Researcher: How does a small protein cover a surface where greasy side chains lie among arginines and backbone groups that need polar partners? That is the problem at this site on pyrophosphatase PpaX from Piscirickettsia.

The target sequence is: MTPTLFFDFDGTLADSFNTAISIINILADQYHFQSIQQDDIAIFKQQSLGKTLKRLGIKWYQLPQIIISARQLFNQKLQEVPTFHYWLPILKQLHQKNVQLIILSSNSEDNIQAFLTQHQWQPYFKQIIAGSSLFGKARLIHKTCNQYNINPKHAYYIGDEARDIKAAKQLQMTSIAVSWGFQCPEFLQQYQPDYLIHHPEKLLEILGIQPV

The starting design, a 93-residue minibinder, is: MSYTSQIEEEGDVTTLAVKVKNGDNIVVLYVVKIGDGILVLSKSNREPRFDKLFEARSEEELKRKLREAYEKYKDISQDKELAKGIEVALEIL

Predicted complex (target, then binder):
């Protein structure tokens, strides 16, 4: 049975955390809320974005425009976002073993495709599923699985946030949390992922593939 | 009367915005999901402040309250833009 790996993009494949901090601090000046200091970063990796925004003194009526503005700024800065360089050899080996690699992200398909092209990753991903839904990632994953005849019990979700773990669990999909993204491993462990990994090479071990 | 909509997501925060324009009148309906909580707001360009319409704790409660709000506003001439925003949000959801 050929496994399928679903990947989150930001914080998992794209090293976008520092870009996110920079954007929040631009918006802090514009909307007059507290900026993120270096000493705050450890706290913010131990909680959700919503909790972080509340801690920064953002008023409920400011949230809609702040979130919209943040996404617009992210889209403008995407070309400057680095990758985690350990991915390419792992993606090649997974592809060579006929593992299906799918990106599922709230980012636009054009932006993700540009990022993949810039880093020469485009041949390794079978599909990019770009979209946002108010009621969430699990519904989008479920729809994708139905559309492409993917059994969730033979699929894996790789992500850097608690919501990725929750979505995978809702679908009885194997959850693989990564330690290098937006949320720290101690916080992620509270959501009981099936695996918590510190390097992409561990995907090969989980799938029983001998590293080259 | 025209409208646009967008959904933006960052982490556990998702915002649906439905902007309705009718001549010089602009009303934006916002549905903001933060974790498990949902907040529904409106903003008119004729008012300085946001109006909190309601909160909800589930998709089903959100849709029910949106339908109730639509029925409340759909036949009130000064609330036509808000009612349209609610109708569009229900179609998106």
């Amino acid at each position: 049975m050929t496994p399928t790996l679903f990947f989150d993009f930001d914080g998992t494949l794209a090293d976008s955390f520092n870009t996110a901090i920079s954007i929040i601090n631009i918006l802090a000046d514009q909307y007059h809320f507290q900026s993120i200091q270096q000493d705050d970063i450890a706290i913010f990796k131990q909680q959700s974005l919503g909790k972080t925004l509340k801690r920064l003194g953002i008023k409920w009526y400011q949230l809609p425009q702040i979130i919209i503005s943040a996404r617009q700024l992210f889209n403008q800065k995407l070309q400057e976002v680095p990758t985690f360089h350990y991915w390419l050899p792992i993606l090649k080996q997974l592809h060579q073993k006929n593992v299906q690699l799918i990106i599922l992200s709230s980012n636009s398909e054009d932006n993700i495709q540009a990022f993949l092209t810039q880093h020469q990753w485009q041949p390794y991903f079978k599909q990019i599923i770009a979209g946002s839904s108010l009621f969430g990632k699990a519904r989008l994953i479920h729809k994708t699985c139905n559309q492409y005849n993917i059994n969730p019990k033979h699929a894996y979700y790789i992500g850097d946030e608690a919501r990725d773990i929750k979505a995978a669990k809702q679908l009885q999909m194997t959850s693989i949390a990564v330690s290098w993204g937006f949320q720290c491993p101690e916080f992620l462990q509270q959501y009981q992922p099936d695996y918590l990994i510190h390097h992409p090479e561990k995907l090969l071990e989980i799938l029983g593939i001998q590293p080259v | 009367m025209s409208y646009t909509s967008q959904i933006e997501e960052e982490g556990d925060v998702t915002t649906l915005a439905v902007k309705v324009k009718n001549g010089d009148n602009i009303v934006v309906l916002y549905v903001v999901k933060i974790g498990d909580g949902i907040l529904v707001l409106s903003k008119s360009n004729r008012e300085p402040r946001f109006d909190k319409l309601f909160e909800a704790r589930s998709e089903e409660e959100l849709k029910r309250k949106l339908r109730e709000a639509y029925e409340k506003y759909k036949d009130i001439s000064q609330d036509k833009e808000l009612a349209k925003g609610i109708e569009v949000a229900l179609e998106i959801l």

Modeller: Every structure and outcome here is computed, not measured. Each mutant is made from the best design so far, the incumbent, and compared with it.

Researcher: With binder Glu59 changed to Ala, how does binding compare with the incumbent's?

Modeller: It is predicted to be worse, so Glu59 stays. From the binder's first helix, the glutamate rests against target Phe135 and forms a salt bridge with target Arg139. The mutant has no reliable pose, plausibly because alanine offers neither the reach nor the charge.

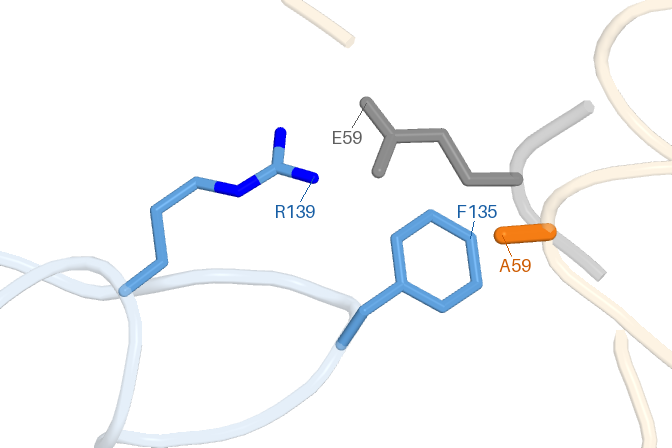
Binder Glu59 to Ala, with the old side chain in gray, the new one in orange, and target Phe135 and Arg139 in blue. The close-ups each come from a single predicted structure, whose polar contacts are dashed; the text counts only contacts that most of the models share.

Researcher: Do Phe50 to Pro and Asp51 to Thr together improve binding, or are they a liability?

Modeller: They improve predicted binding, and both carry forward. In a binder loop, Phe50 lies against target Tyr61, which proline only grazes. Position 51 makes no lasting contact either way. Elsewhere, binder Arg49 now meets Tyr61, and binder Glu10 meets target Ile67. The loop may settle differently, but neither mutation can be credited alone.

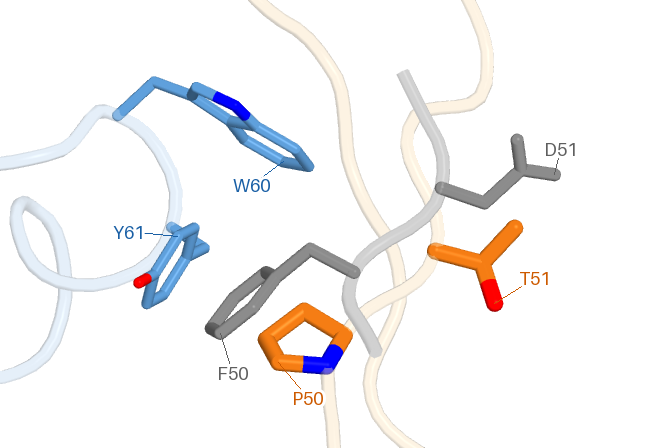
Binder Phe50 to Pro and Asp51 to Thr, with target Trp60 and Tyr61.

Researcher: Before I order Tyr30 to Gln with Ile34 to Thr, does the pair hurt binding?

Modeller: Yes, predicted binding suffers badly, and the incumbent stands. On the binder's third strand, Tyr30 contacts target Pro64 and Ile34 contacts target Leu63. The mutant cannot be placed with confidence. Smaller, more polar side chains may cover this hydrophobic helix poorly, though the blame cannot be divided.

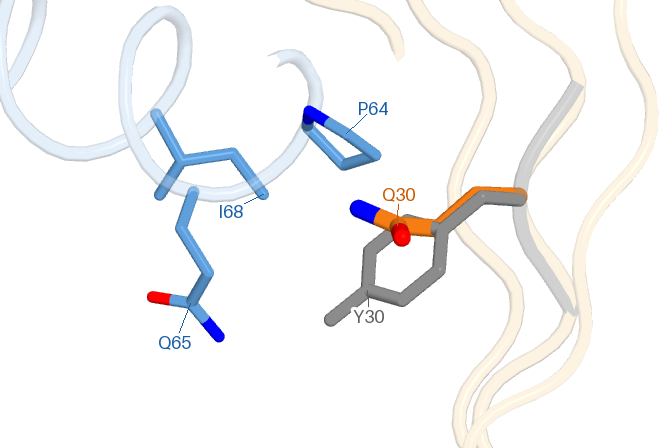
Binder Tyr30 to Gln, overlaid on the earlier design's pose, with target Pro64, Gln65 and Ile68.

Researcher: Does Ile7 to Gln with Pro50 to Val improve recognition of the target?

Modeller: No, modelled recognition worsens greatly, and both are dropped. Ile7, on the binder's first strand, sits against target Ser132, while Pro50 just brushes target Tyr61. The mutant lacks a trustworthy pose, and these modest contacts don't explain so large a loss.

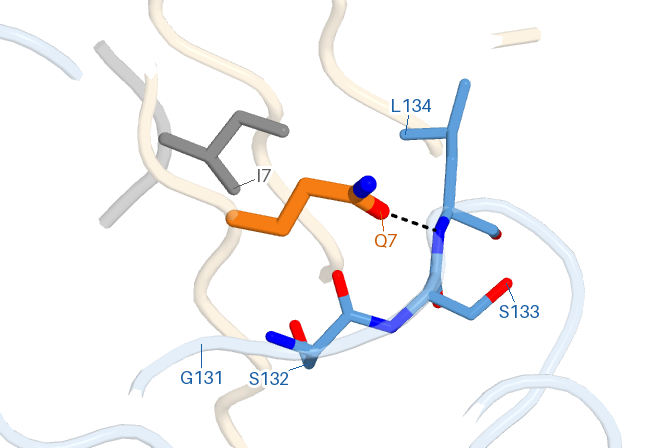
Binder Ile7 to Gln, with target Gly131, Ser132, Ser133 and Leu134.

Researcher: How do Lys52 to Trp and Glu59 to Ile together alter recognition?

Modeller: Predicted recognition worsens sharply, so neither is kept. Lys52, on the binder's fifth strand, lies along target Trp60, and no dependable pose emerges for the mutant. Isoleucine, like alanine, cannot pair with target Arg139, and the new tryptophan may crowd Trp60. Either could contribute.

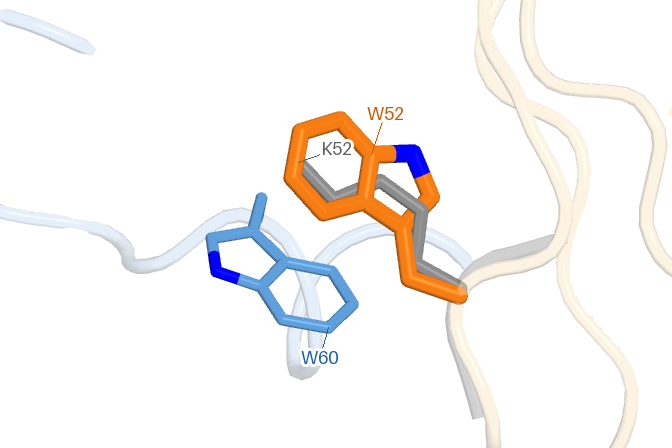
Binder Lys52 to Trp, overlaid on the earlier design's pose, with target Trp60.

Researcher: Does Val32 to Tyr help or hurt?

Modeller: It hurts severely in the prediction, and valine stays. Val32, on the binder's third strand, presses against target Pro64. The mutant's placement is uncertain, but I infer that a tyrosine ring is too bulky where sheet meets helix.

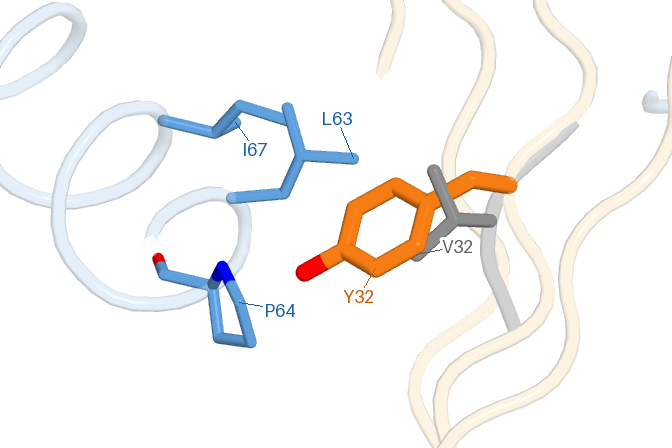
Binder Val32 to Tyr, with target Leu63, Pro64 and Ile67.

Researcher: Following Glu10 to Phe, how does the binder compare with the incumbent?

Modeller: It is predicted to bind far better and becomes the incumbent. On the binder's first strand, Glu10 touches target Ile67 and Phe74 and forms a salt bridge with target Arg71. Phenylalanine gives up that bridge and nestles among target Ala20, Ile24, Leu49, Ile67, Ala70 and Phe74. Filling this hydrophobic pocket probably outweighs the lost charge pair. Binder Thr15 also gains contact with target Ile68, and binder Ile34 with target Gly50.

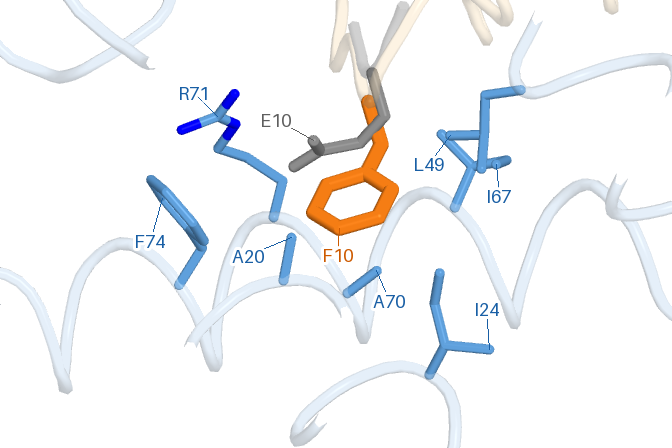
Binder Glu10 to Phe, with target Ala20, Ile24, Leu49, Ile67, Ala70, Arg71 and Phe74.

Researcher: Is Glu9 to Ile an improvement or a liability?

Modeller: Neither; it is predicted to be neutral, so Glu9 remains. At this first-strand position, both residues touch target Ser106 and make a backbone hydrogen bond to target Arg71. Isoleucine loses the salt bridge with target Arg163 but reaches target Ser132. Binder Thr15 gains target Ile67, while binder Phe10 loses target Phe74. These exchanges may roughly cancel.

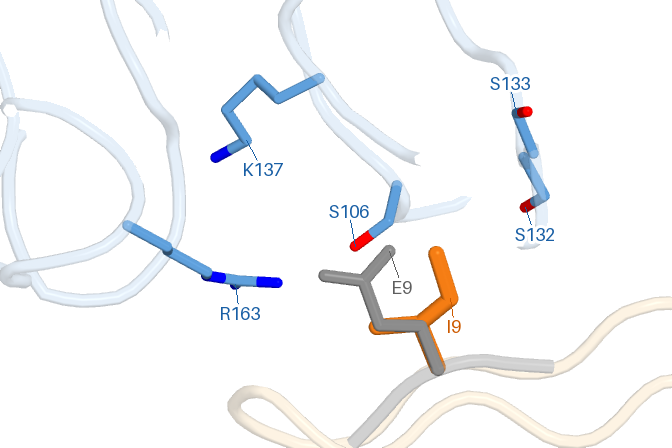
Binder Glu9 to Ile, with target Ser106, Ser132 and Arg163.

Researcher: Before Tyr30 to His goes on the order sheet, does it hurt binding?

Modeller: No, it is essentially neutral as modelled, and the incumbent holds. Histidine keeps the contact with target Pro64 but loses tyrosine's hydrogen bond to target Gln65. Binder Val32 and Ile34 lose target Leu63, and binder Thr15 trades Pro64 for target Ile67. A ring against the proline may matter more than the hydrogen bond.

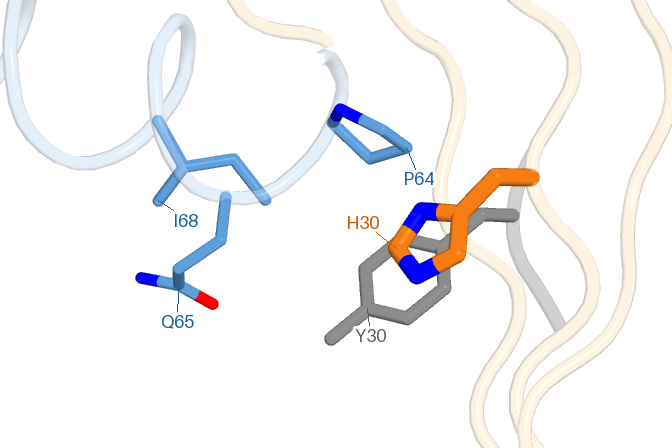
Binder Tyr30 to His, with target Pro64, Gln65 and Ile68.

Researcher: Does Ile7 to Val confer better recognition?

Modeller: No, predicted recognition is unaffected, and Ile7 is retained. Valine still meets target Ser132, suggesting that isoleucine's extra carbon adds little.

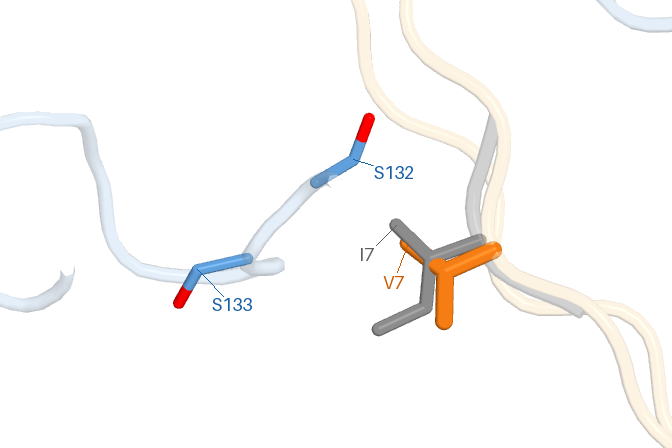
Binder Ile7 to Val, with target Ser132 and Ser133.

Researcher: How does Asp12 to Leu alter the way the binder recognises the target?

Modeller: Computed recognition worsens, so aspartate stays. From the loop between the binder's first two strands, Asp12 hydrogen-bonds to target Ser48 and the backbone of target Leu49 and Gly50. Leucine touches target Leu49 and Arg163, but its side chain cannot make those bonds, which probably explains the loss. Nearby packing shifts too, with binder Phe10 exchanging Leu49 for target Ile23.

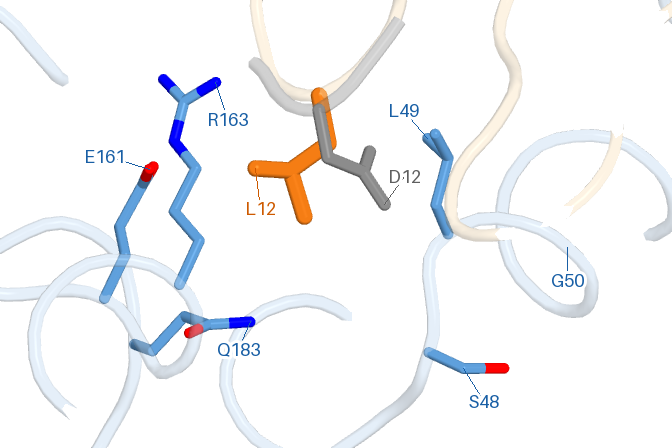
Binder Asp12 to Leu, with target Ser48, Leu49, Gly50 and Arg163.

Researcher: Does Thr15 to Val help or hurt?

Modeller: It helps predicted binding, and this mutant takes over as incumbent. On the binder's second strand, Thr15 contacts target Pro64 and Ile68. Valine keeps both and adds target Ile67. Replacing a hydroxyl with a methyl preserves the branched shape and likely suits this nonpolar helix face better.

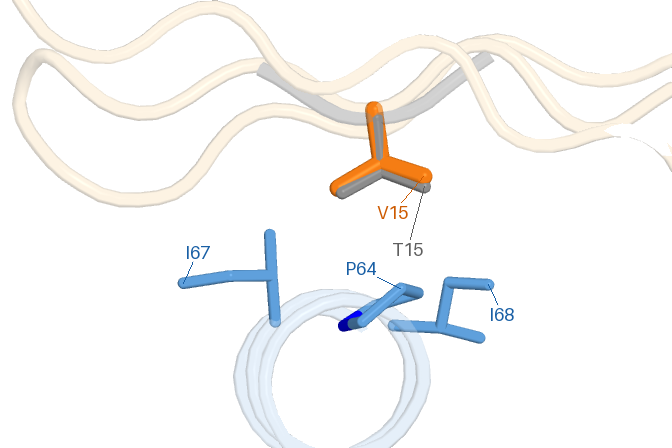
Binder Thr15 to Val, with target Pro64, Ile67 and Ile68.

Researcher: With Val15 in place, how does Ile7 to Val compare with the incumbent?

Modeller: It is expected to bind comparably and is not adopted. Either side chain reaches target Ser132 and Ser133. Binder Tyr30 loses its hydrogen bond to target Gln65, again with little apparent cost.

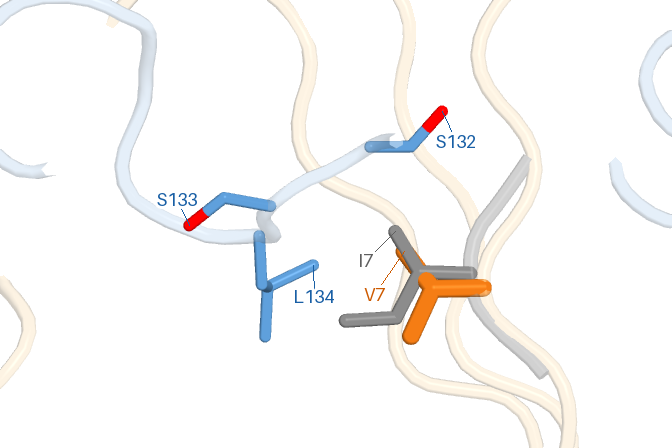
Binder Ile7 to Val, with target Ser132, Ser133 and Leu134.

Researcher: Does Ile7 to Leu with Val13 to Arg improve binding, or is it a liability?

Modeller: It is a large predicted liability, and both are discarded. Leu7 keeps target Ser132 but loses Ser133. On the binder's second strand, Val13 touches target Ile67; arginine also reaches target Leu53, bringing a charge among hydrophobic residues. Binder Phe10 loses target Leu49 and Ile67, and binder Val32 loses target Leu63. Arginine may disturb the pocket, but its effect is not isolated.

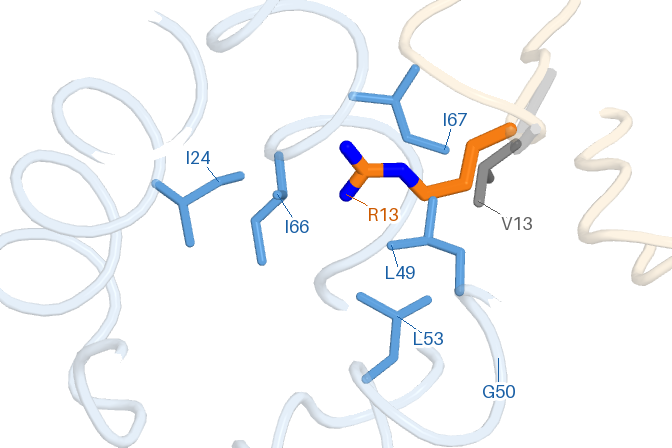
Binder Val13 to Arg, with target Leu49, Leu53 and Ile67.

Researcher: Before I order Val13 to Leu with Thr14 to Val, does that hurt binding?

Modeller: No, the prediction is about level, so the incumbent stays. Leu13 keeps target Ile67 and adds target Leu49 and Leu53, while Val14 contacts target Leu134 as threonine does. However, binder Phe10 loses Ile67, binder Val32 loses target Leu63, and binder Asp12 loses its bond to target Gly50. The added packing may come at its neighbours' expense.

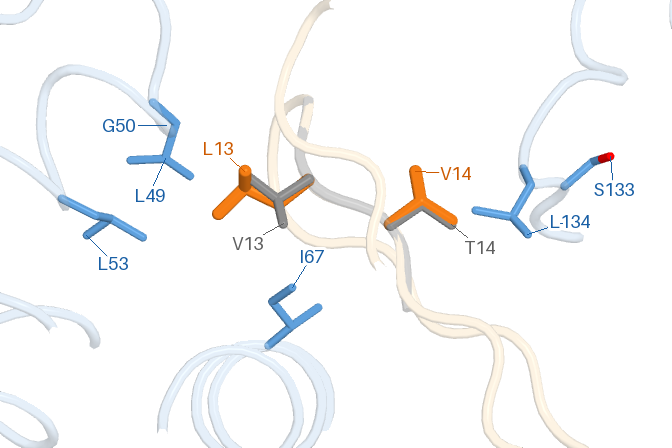
Binder Val13 to Leu and Thr14 to Val, with target Leu49, Leu53, Ile67 and Leu134.

Researcher: Which design ranks best overall?

Modeller: The one carrying Glu10 to Phe, Thr15 to Val, Phe50 to Pro and Asp51 to Thr. It is predicted to bind far better than the start, with a confidently modelled interface.

Its sequence is: MSYTSQIEEFGDVTVLAVKVKNGDNIVVLYVVKIGDGILVLSKSNREPRPTKLFEARSEEELKRKLREAYEKYKDISQDKELAKGIEVALEIL

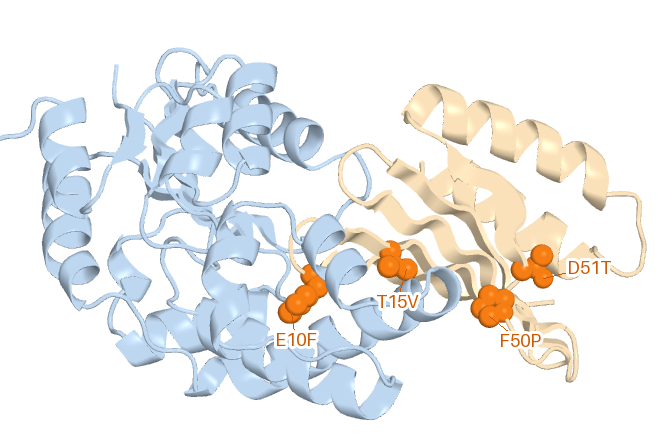
The whole final complex, with the target in pale blue, the binder in pale orange, and side chains that differ from the start as orange spheres.

Researcher: What does this target want from a binder?

Modeller: The predictions favor phenylalanine at binder position 10, in the pocket lined by target Ile24, Leu49, Ile67 and Phe74. Against the target helix bearing Pro64, they favor compact valines at binder positions 15 and 32, and accept tyrosine or histidine at 30. Isoleucine or valine serves at 7, and binder Pro50 and Thr51 are favored as a pair.

They also favor keeping particular polar partners: binder Asp12 at the backbone of target Leu49 and Gly50, and binder Glu59 beside target Phe135 and Arg139. The salt bridge from binder Glu9 appears replaceable.

They argue against a bulky ring at binder position 32 and nonpolar replacements at 12 or 59. More tentatively, since the evidence comes from paired mutations, they disfavor arginine at 13, glutamine at 7 or 30, and threonine at 34.